The surface this nanobody covers on its target, a bacterial DUF1364 domain-containing protein, is mostly loop. One stretch presents a proline between two tyrosines, and another offers a methionine and exposed backbone. The structures and binding changes described here all come from computation, with nothing measured.

Target sequence: MAKQTALTKAARGQECTVQLYPYCNGNPETTVLAHAPSEMKGMGIKSPDYWGADCCSACHDIIDGRMQVKDISQDEIYRAHIRGVFRTLKRRIGQGLISVKGVK

Starting nanobody: QVQLQESGGGLVQAGGSLRLSCAASGNTSLIDLMGWYRQAPGKEREFVAGIESDGGTFYADSVKGRFTISRDNAKNTVYLQMNSLKPEDTAVYYCAVRRRPGYDSNEYEGYWGQGTQVTVSS

Computed backbone of the complex, before any changes:
């Protein structure tokens, strides 16, 4: 459905930014872009690709609720996801995939 | 219910080596990920190395080439051989494991050791 962009493709091979230890698997080959919750969520629309976190398969399953963990609250999971989004944006700027014209 | 027993920490000179061990006991079936983490004062806990039940290993960039993780599945024990130690490796090192309680389970269980101090003096 959604077409892969340079931003989603750039997640492959990257270290997980969400890092829900000890569940995070540390395997960069599983890393995908995990979109932050969208204000359009009820319409089935994901956040833009610049609002996502490079996320290993285990952390992604936890974020999406496919796997449950009892020792990490939903608030902590949400906080970890959002930190991952910020870390990923910084990474994409360093990769040259996101820039602001006229700003260093 | 998994209990983790860590050993091998201590004080070592820069350039030296230490070997950490962590033995898992209790309900050790279906432990599919074992790993080492560290936390220096004033810093976030960071991943050091992990090993999957099939033998796949993964390392933080800061330790690649210097540290080696291994596991003995018969003893449910994970090891971290730390060579060429630097003062910035000084931290409390934690062992942790991930377990799934059953084939169909949608639940992960995570268990942590109490930590062992590694101090690398210059």
């Amino acid at each position: 459905m959604a077409k892969q962009t340079a931003l989603t493709k750039a997640a492959r091979g990257q270290e997980c930014t969400v890092q829900l230890y000890p569940y995070c698997n540390g395997n960069p080959e599983t890393t995908v872009l995990a979109h932050a919750p969208s204000e359009m969520k009820g319409m089935g629309i994901k956040s833009p690709d610049y609002w996502g976190a490079d996320c290993c398969s285990a952390c992604h399953d936890i974020i999406d609720g496919r796997m449950q963990v009892k020792d990490i609250s939903q608030d902590e999971i949400y906080r970890a996801h959002i930190r991952g989004v910020f870390r990923t944006l910084k990474r994409r700027i360093g990769q040259g995939l996101i820039s602001v014209k006229g700003v260093k | 219910q998994v209990q983790l027993q860590e050993s091998g920490g201590g004080l070592v000179q820069a350039g030296g080596s230490l070997r950490l061990s962590c033995a898992a006991s209790g309900n050790t079936s279906l432990i599919d990920l074992m790993g080492w983490y560290r936390q220096a004062p004033g810093k976030e806990r960071e991943f050091v190395a992990g090993i999957e039940s099939d033998g796949g290993t993964f390392y933080a960039d800061s330790v690649k080439g210097r540290f080696t993780i291994s596991r003995d599945n018969a003893k449910n024990t994970v090891y971290l051989q730390m060579n060429s130690l630097k003062p910035e490796d000084t931290a409390v090192y934690y062992c942790a494991v991930r377990r799934r309680p059953g084939y169909d389970s949608n639940e992960y269980e995570g268990y942590w050791g109490q930590g062992t101090q590694v101090t690398v003096s210059s």

Numbering is sequential along each chain, rather than by an antibody scheme. Every swap is in the binder and is made on the current lead, initially the starting design.

## Round 1: CDR2 and CDR3

What do F58S and P101L do to predicted affinity? F58, in CDR2, rests on the target's G26 and N27, while P101, in CDR3, has no stable contact.

Result: They lower it sharply. No reliable binding arrangement emerges. Losing the aromatic ring or proline's rigidity could matter, but the two effects can't be separated.

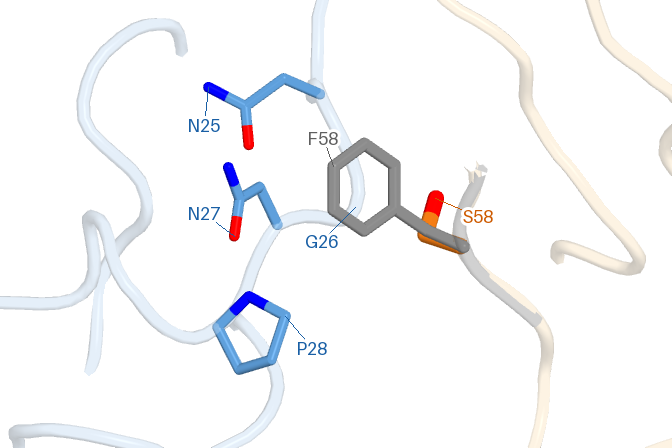
F58S overlaid on the lead's pose near target N25 to P28, with the old side chain gray, the new one orange and target residues blue. Each close-up shows one of several predicted models, with close polar atoms joined by dashes; the text follows the consensus of the predictions, so the two can differ.

## Round 2: Along CDR3

Do R98Y, R100M, Y108M and E109L leave binding intact? R98 lies against target Y23 and hydrogen-bonds to its backbone, R100 touches target M67, and E109 grazes Y23. Y108 nestles among the target's Y23, A58, I62, M67 and V69, pairing backbones with Q68.

Result: No, predicted binding is badly impaired. The placement becomes uncertain, plausibly because both residues gripping Y23 change together.

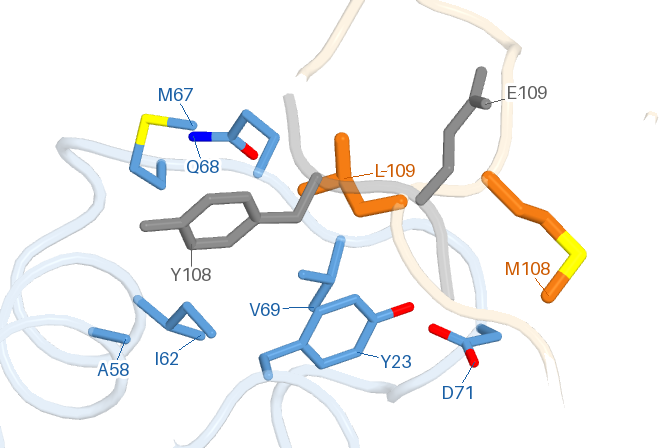
Y108M and E109L overlaid on the lead's pose, near target Y23, M67 and Q68.

## Round 3: All three CDRs

Is the binder worse after M34T, F58S, P101L and E109G? M34, in CDR1, and P101 have no stable contacts, F58 covers target G26 and N27, and E109 brushes target Y23.

Result: No, it is predicted to bind better, and becomes the current lead with all four swaps.

S58 keeps the contact with N27, L101 reaches target K70, G109 still grazes Y23, and T34 has no steady partner. Framework residue F47 gains contact with target N25 and G26 and a backbone hydrogen bond to Y21, while Y108 loses target I62 and V69. Since F58S and P101L fared poorly in round 1, M34T, E109G or both make the difference, perhaps by letting the binder settle differently.

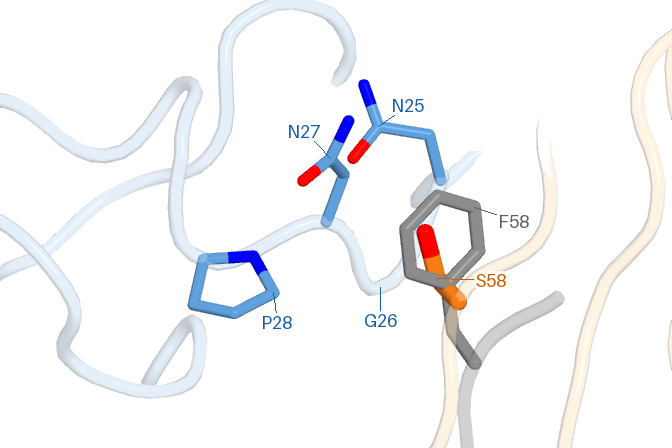
F58S beside target N25, G26, N27 and P28.

## Round 4: Positions 58 and 108

Is the S58A, Y108F variant a stronger binder? S58 touches target N27. Y108 sits against target Y23 and M67 and pairs backbones with Q68.

Result: No, it is predicted to be much weaker. The model cannot place it reliably. Each swap removes a hydroxyl, though the lead's contacts don't explain why that would cost so much.

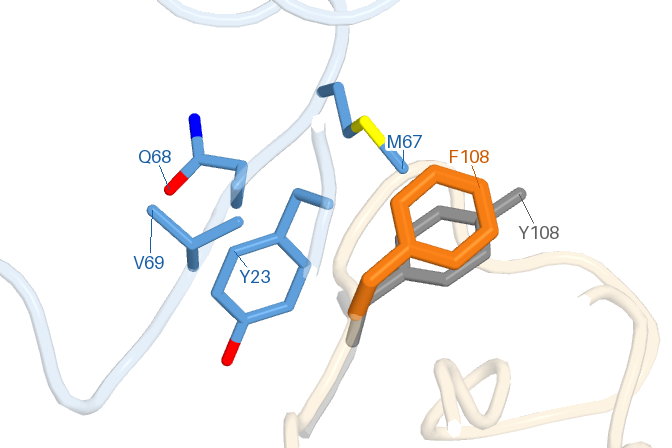
Y108F overlaid on the lead's pose, near target Y23, M67 and Q68.

## Round 5: Positions 106 and 109

What do N106D and G109L do to affinity? N106 hydrogen-bonds to the backbone of target R66 and Q68 and leans on Q68. G109 skims target Y23.

Result: Predicted affinity falls steeply, with no dependable pose. Aspartate lacks asparagine's side-chain hydrogen-bond donor, and leucine restricts the backbone more than glycine, so either could be responsible.

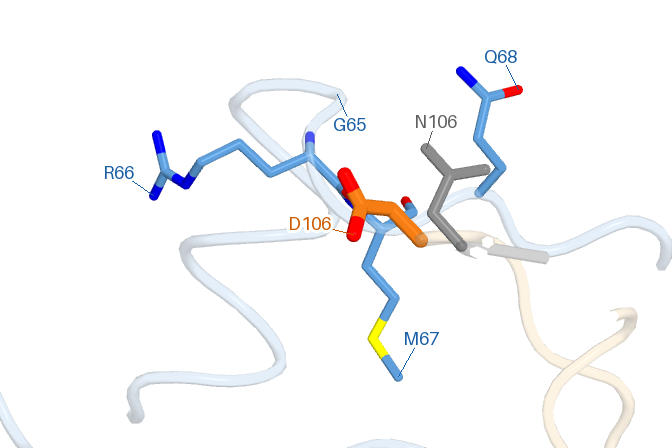
N106D overlaid on the lead's pose, beside target G65 to Q68.

## Round 6: The base of CDR3

Does binding survive A96R and G110L? A96 sits against target P22, and G110's backbone hydrogen-bonds to target Y23.

Result: No, it suffers greatly in the prediction. No convincing complex forms. Both residues are small and close to the target, so larger ones probably crowd the interface.

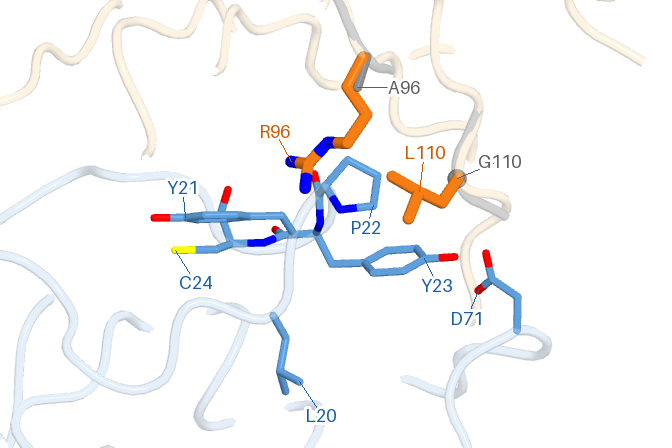
A96R and G110L overlaid on the lead's pose, near target Y21, P22 and Y23.

## Round 7: Back to 58 and 108

Is the binder worse after S58R and Y108N? S58 meets target N27, while Y108 lies against target Y23 and M67 and bonds to Q68's backbone.

Result: Yes, it is expected to bind far worse, and its position is unresolved. Asparagine offers little of tyrosine's broad packing surface, and arginine may be too bulky beside N27.

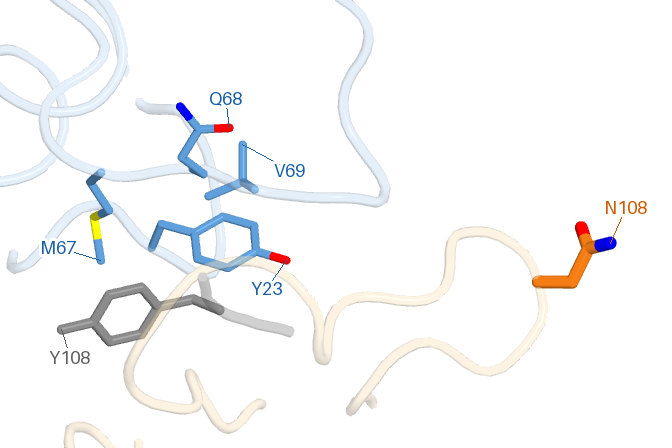
Y108N overlaid on the lead's pose, near target Y23, M67 and Q68.

## Round 8: The middle of CDR3

Is the Y103P, D104Y variant a stronger binder? Neither original residue makes lasting contact with the target.

Result: Yes, it is predicted to be stronger, and both swaps enter the current lead.

Neither new residue has a steady contact either. F47 loses target N25, and N106 loses its hydrogen bond to target R66, so contacts don't explain the gain. Proline might stiffen the loop in a useful shape, but removing aspartate's charge could also contribute.

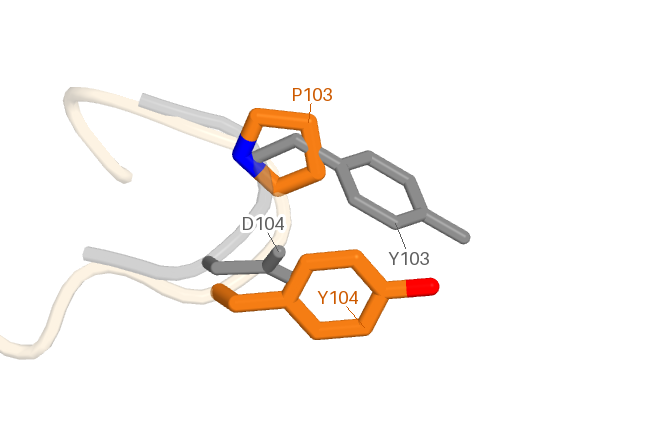
Y103P and D104Y, with no target residue near enough to draw.

## Round 9: Both flanks of CDR3

How do A96W, E107Q, G109M and G110V affect affinity? A96 touches target P22 and E107 touches target Q68. G109 grazes target Y23, to which G110's backbone hydrogen-bonds.

Result: They greatly lower predicted affinity. The docking is unreliable. As in round 6, added bulk at 96 and 110 is a likely cause.

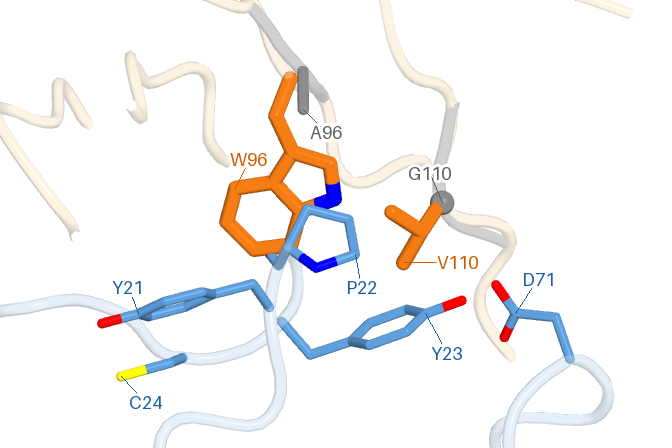
G110V and A96W overlaid on the lead's pose, near target Y21 to C24.

## Round 10: CDR1 and CDR2

Do L33K and S58D leave binding intact? L33, in CDR1, rests on target N25, and S58 on target N27.

Result: No, modelled binding is severely impaired, with no settled placement. Both swaps put charges against neutral residues, where shedding water may go unrewarded.

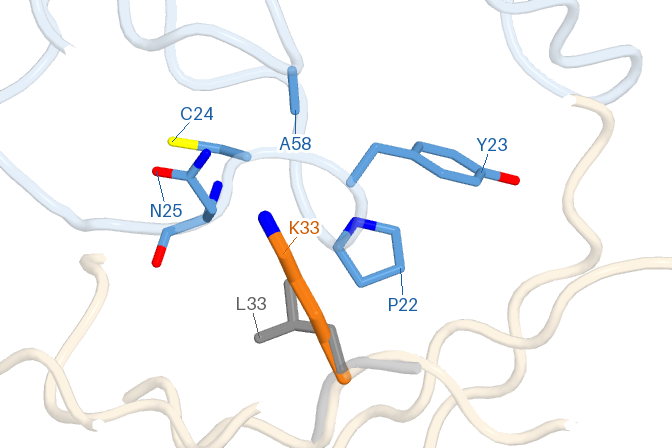
L33K overlaid on the lead's pose, near target Y23, C24 and N25.

## Round 11: Positions 96 and 106

Is the binder worse after A96G and N106S? A96 contacts target P22, and N106 pairs backbones with target Q68.

Result: Yes, far worse by prediction, and the pose is uncertain. Glycine removes the methyl group that meets P22. Serine could still make the backbone bond, but may support the loop's shape less well.

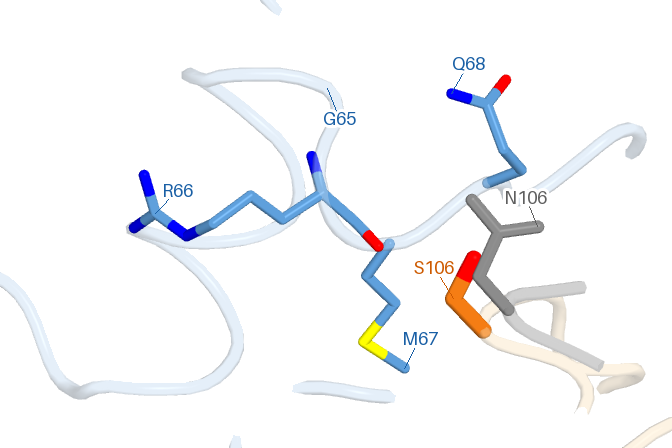
N106S overlaid on the lead's pose, beside target G65 to Q68.

## Round 12: Two starting residues

Is the S58F, G109E variant a stronger binder? Both swaps restore starting residues, where S58 touches target N27 and G109 brushes target Y23.

Result: No, it is computed to be much weaker. F58 covers target G26 and N27 again, and E109 meets target K70, so the contacts don't account for the drop. The lead may depend on serine's small size, glycine's flexibility or both.

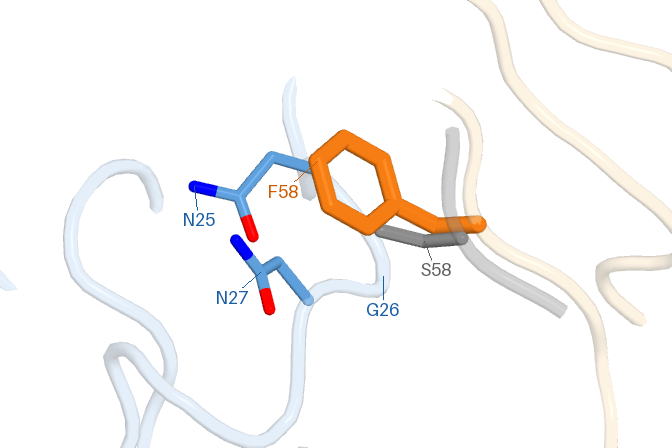
S58F beside target N25, G26 and N27.

## Round 13: Late CDR3

What do N106T, E107A, G109L and Y111S do to affinity? N106 pairs backbones with target Q68, which E107 also touches. G109 and Y111 lightly contact target Y23 and P22, respectively.

Result: They cut predicted affinity heavily. No trustworthy pose appears, perhaps because the segment bridging Q68 and Y23 changes shape.

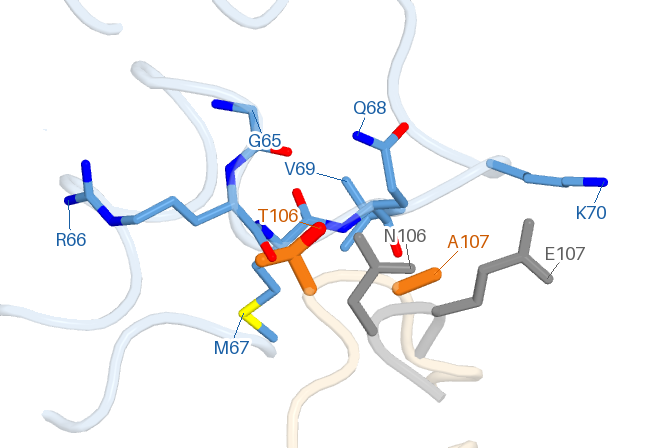
N106T and E107A overlaid on the lead's pose, near target M67 to K70.

## Round 14: The periphery

Does binding hold up under L30N, R99Q, Y104N and G109E? L30, in CDR1, and R99 and Y104, in CDR3, have no regular target partners. G109 skims target Y23.

Result: No, predicted binding weakens. E109 only grazes target Y23 and K70, and the others still make no stable contact. Losing glycine again is suggestive, though any of these swaps could alter loop shape.

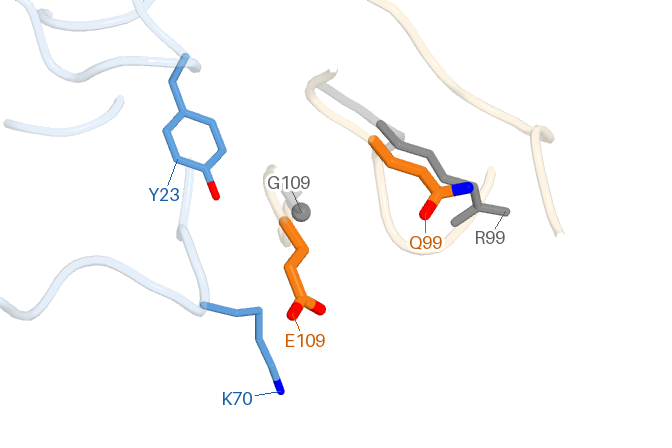
G109E and R99Q, with target Y23 and K70.

## Round 15: Positions 106 to 111

Is the binder worse after N106F, G109R, G110F and Y111N? The backbones of N106 and G110 bond to target Q68 and Y23, respectively. G109 brushes Y23, and Y111 brushes target P22.

Result: Yes, it is predicted to bind much worse and cannot be placed with confidence. Large side chains replacing both glycines probably hinder a close approach.

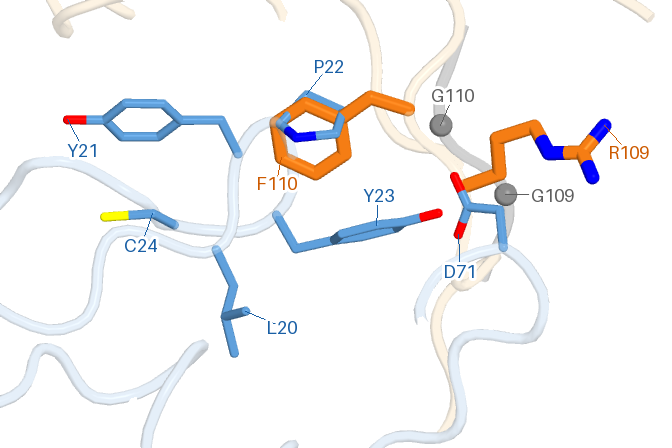
G110F and G109R overlaid on the lead's pose, near target Y21 to C24.

## Round 16: Positions 33 and 111

Is the L33V, Y111F variant a stronger binder? L33 leans on target N25, and Y111 just reaches target P22.

Result: No, it is expected to be far weaker. Neither replacement keeps a steady contact. E107 also loses target Q68, and framework D61 loses its backbone hydrogen bond to target E15, along with their like-charge proximity. Valine may be too short to reach N25, though Y111F could share the blame.

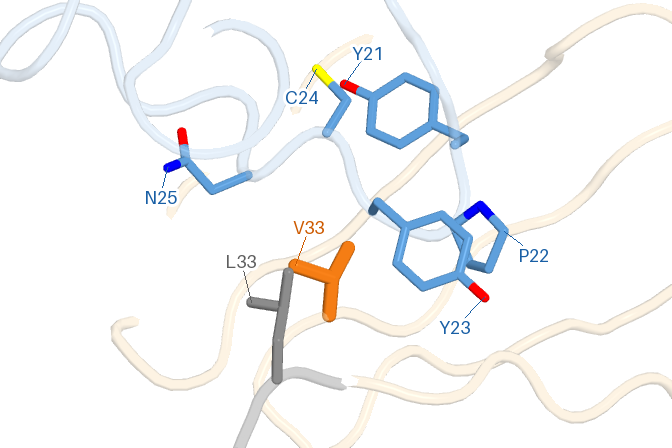
L33V near target Y21 to N25.

## Round 17: CDR3's hydrogen bonds

What do R98M, N106Y, Y108N and G110I do to affinity? R98 and Y108 both touch target Y23 and M67. R98 and G110 hydrogen-bond to Y23, and N106 and Y108 to target Q68.

Result: Computed affinity drops sharply, leaving no credible pose. Disturbing the attachments to both target loops at once is the likely reason.

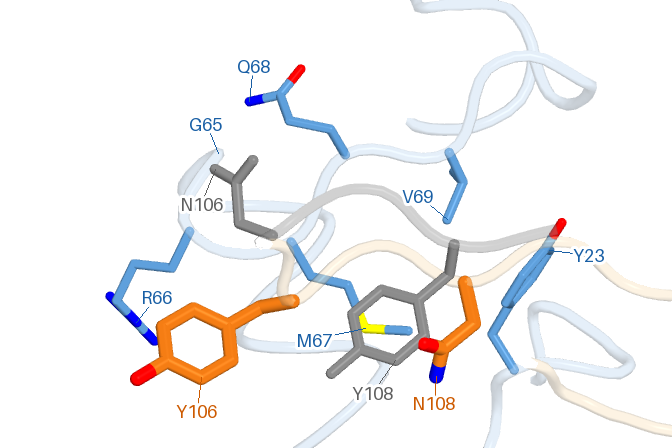
N106Y and Y108N overlaid on the lead's pose, near target Y23, M67 and Q68.

## Round 18: Positions 58 and 98

Do S58L and R98W leave binding intact? S58 touches target N27. R98 lies against target Y23 and M67 and hydrogen-bonds to Y23's backbone.

Result: No, predicted binding deteriorates greatly, and the placement is unclear. Rigid tryptophan is unlikely to reproduce arginine's reach and bonding, and leucine may crowd N27.

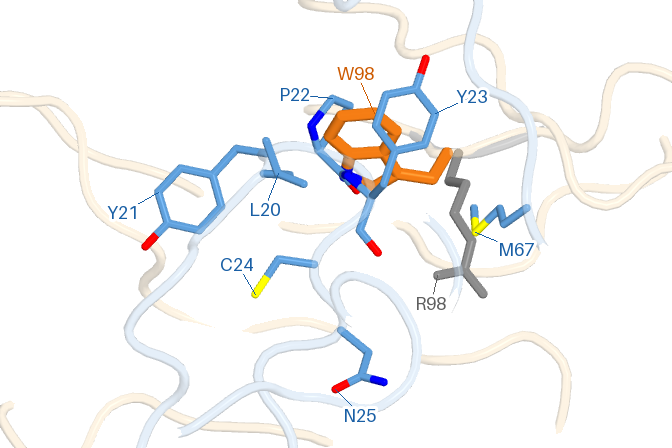
R98W overlaid on the lead's pose, near target Y23 and M67.

## Round 19: Across CDR3

Is the binder worse after V97A, R98M, N106S and Y108Q? V97 grazes target P22, R98 and Y108 contact target Y23 and M67, and N106 pairs backbones with target Q68, as does Y108.

Result: Yes, it is predicted to bind far worse, without a reliable arrangement. Methionine cannot donate arginine's hydrogen bond and glutamine lacks tyrosine's ring, which probably loosens the hold on Y23.

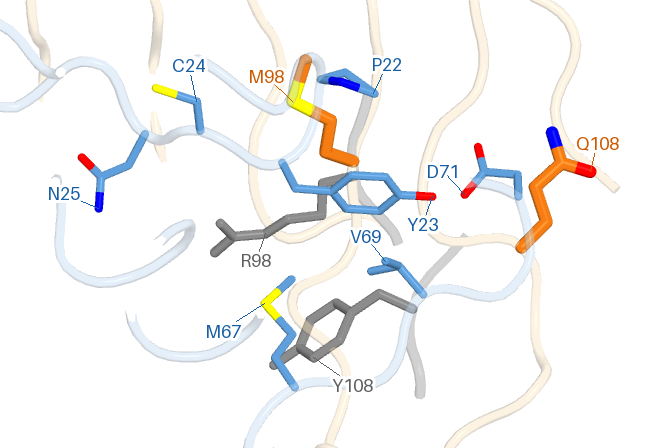
R98M and Y108Q overlaid on the lead's pose, near target Y23 and M67.

## What this target wants

The best design is the round 8 lead, carrying M34T, F58S, P101L, Y103P, D104Y and E109G. It is predicted to bind better than the start, with moderate confidence in its modelled interface.

Final nanobody: QVQLQESGGGLVQAGGSLRLSCAASGNTSLIDLTGWYRQAPGKEREFVAGIESDGGTSYADSVKGRFTISRDNAKNTVYLQMNSLKPEDTAVYYCAVRRRLGPYSNEYGGYWGQGTQVTVSS

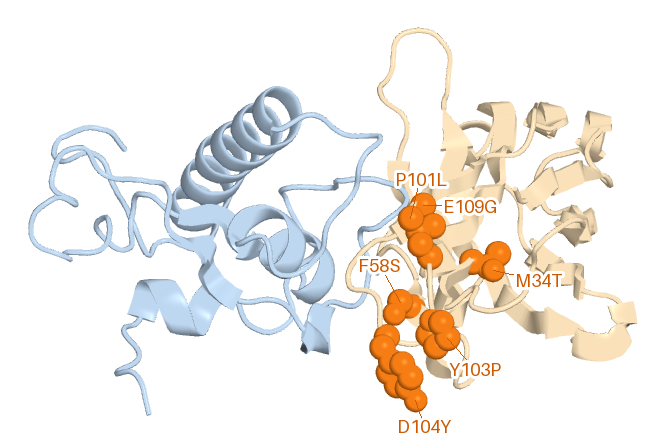
The final complex, with the target pale blue, the binder pale orange and changed side chains as orange spheres.

The predictions favor aromatic cover for the target's Y21 and P22, supplied by framework Y37, F47 and W112. Framework E44 forms salt bridges with target R83 and R87. None of these binder positions was varied.

In CDR3, they favor a long hydrogen-bond donor, R98, and an aromatic, Y108, against target Y23 and M67, with N106 and Y108 pairing backbones with target Q68. Small residues suit the close approaches: alanine at 96 and glycine at 109 and 110. Along target N25 to N27, leucine at 33 and, in this lead's setting, serine at 58 fare best.

The predictions argue against bulk at CDR3's base, charges at 33 and 58, and replacing R98, N106 or Y108. Because swaps always came in groups, these preferences are inferences. Both predicted gains include swaps at positions with no steady target contact, so loop shape may matter alongside the residues that touch.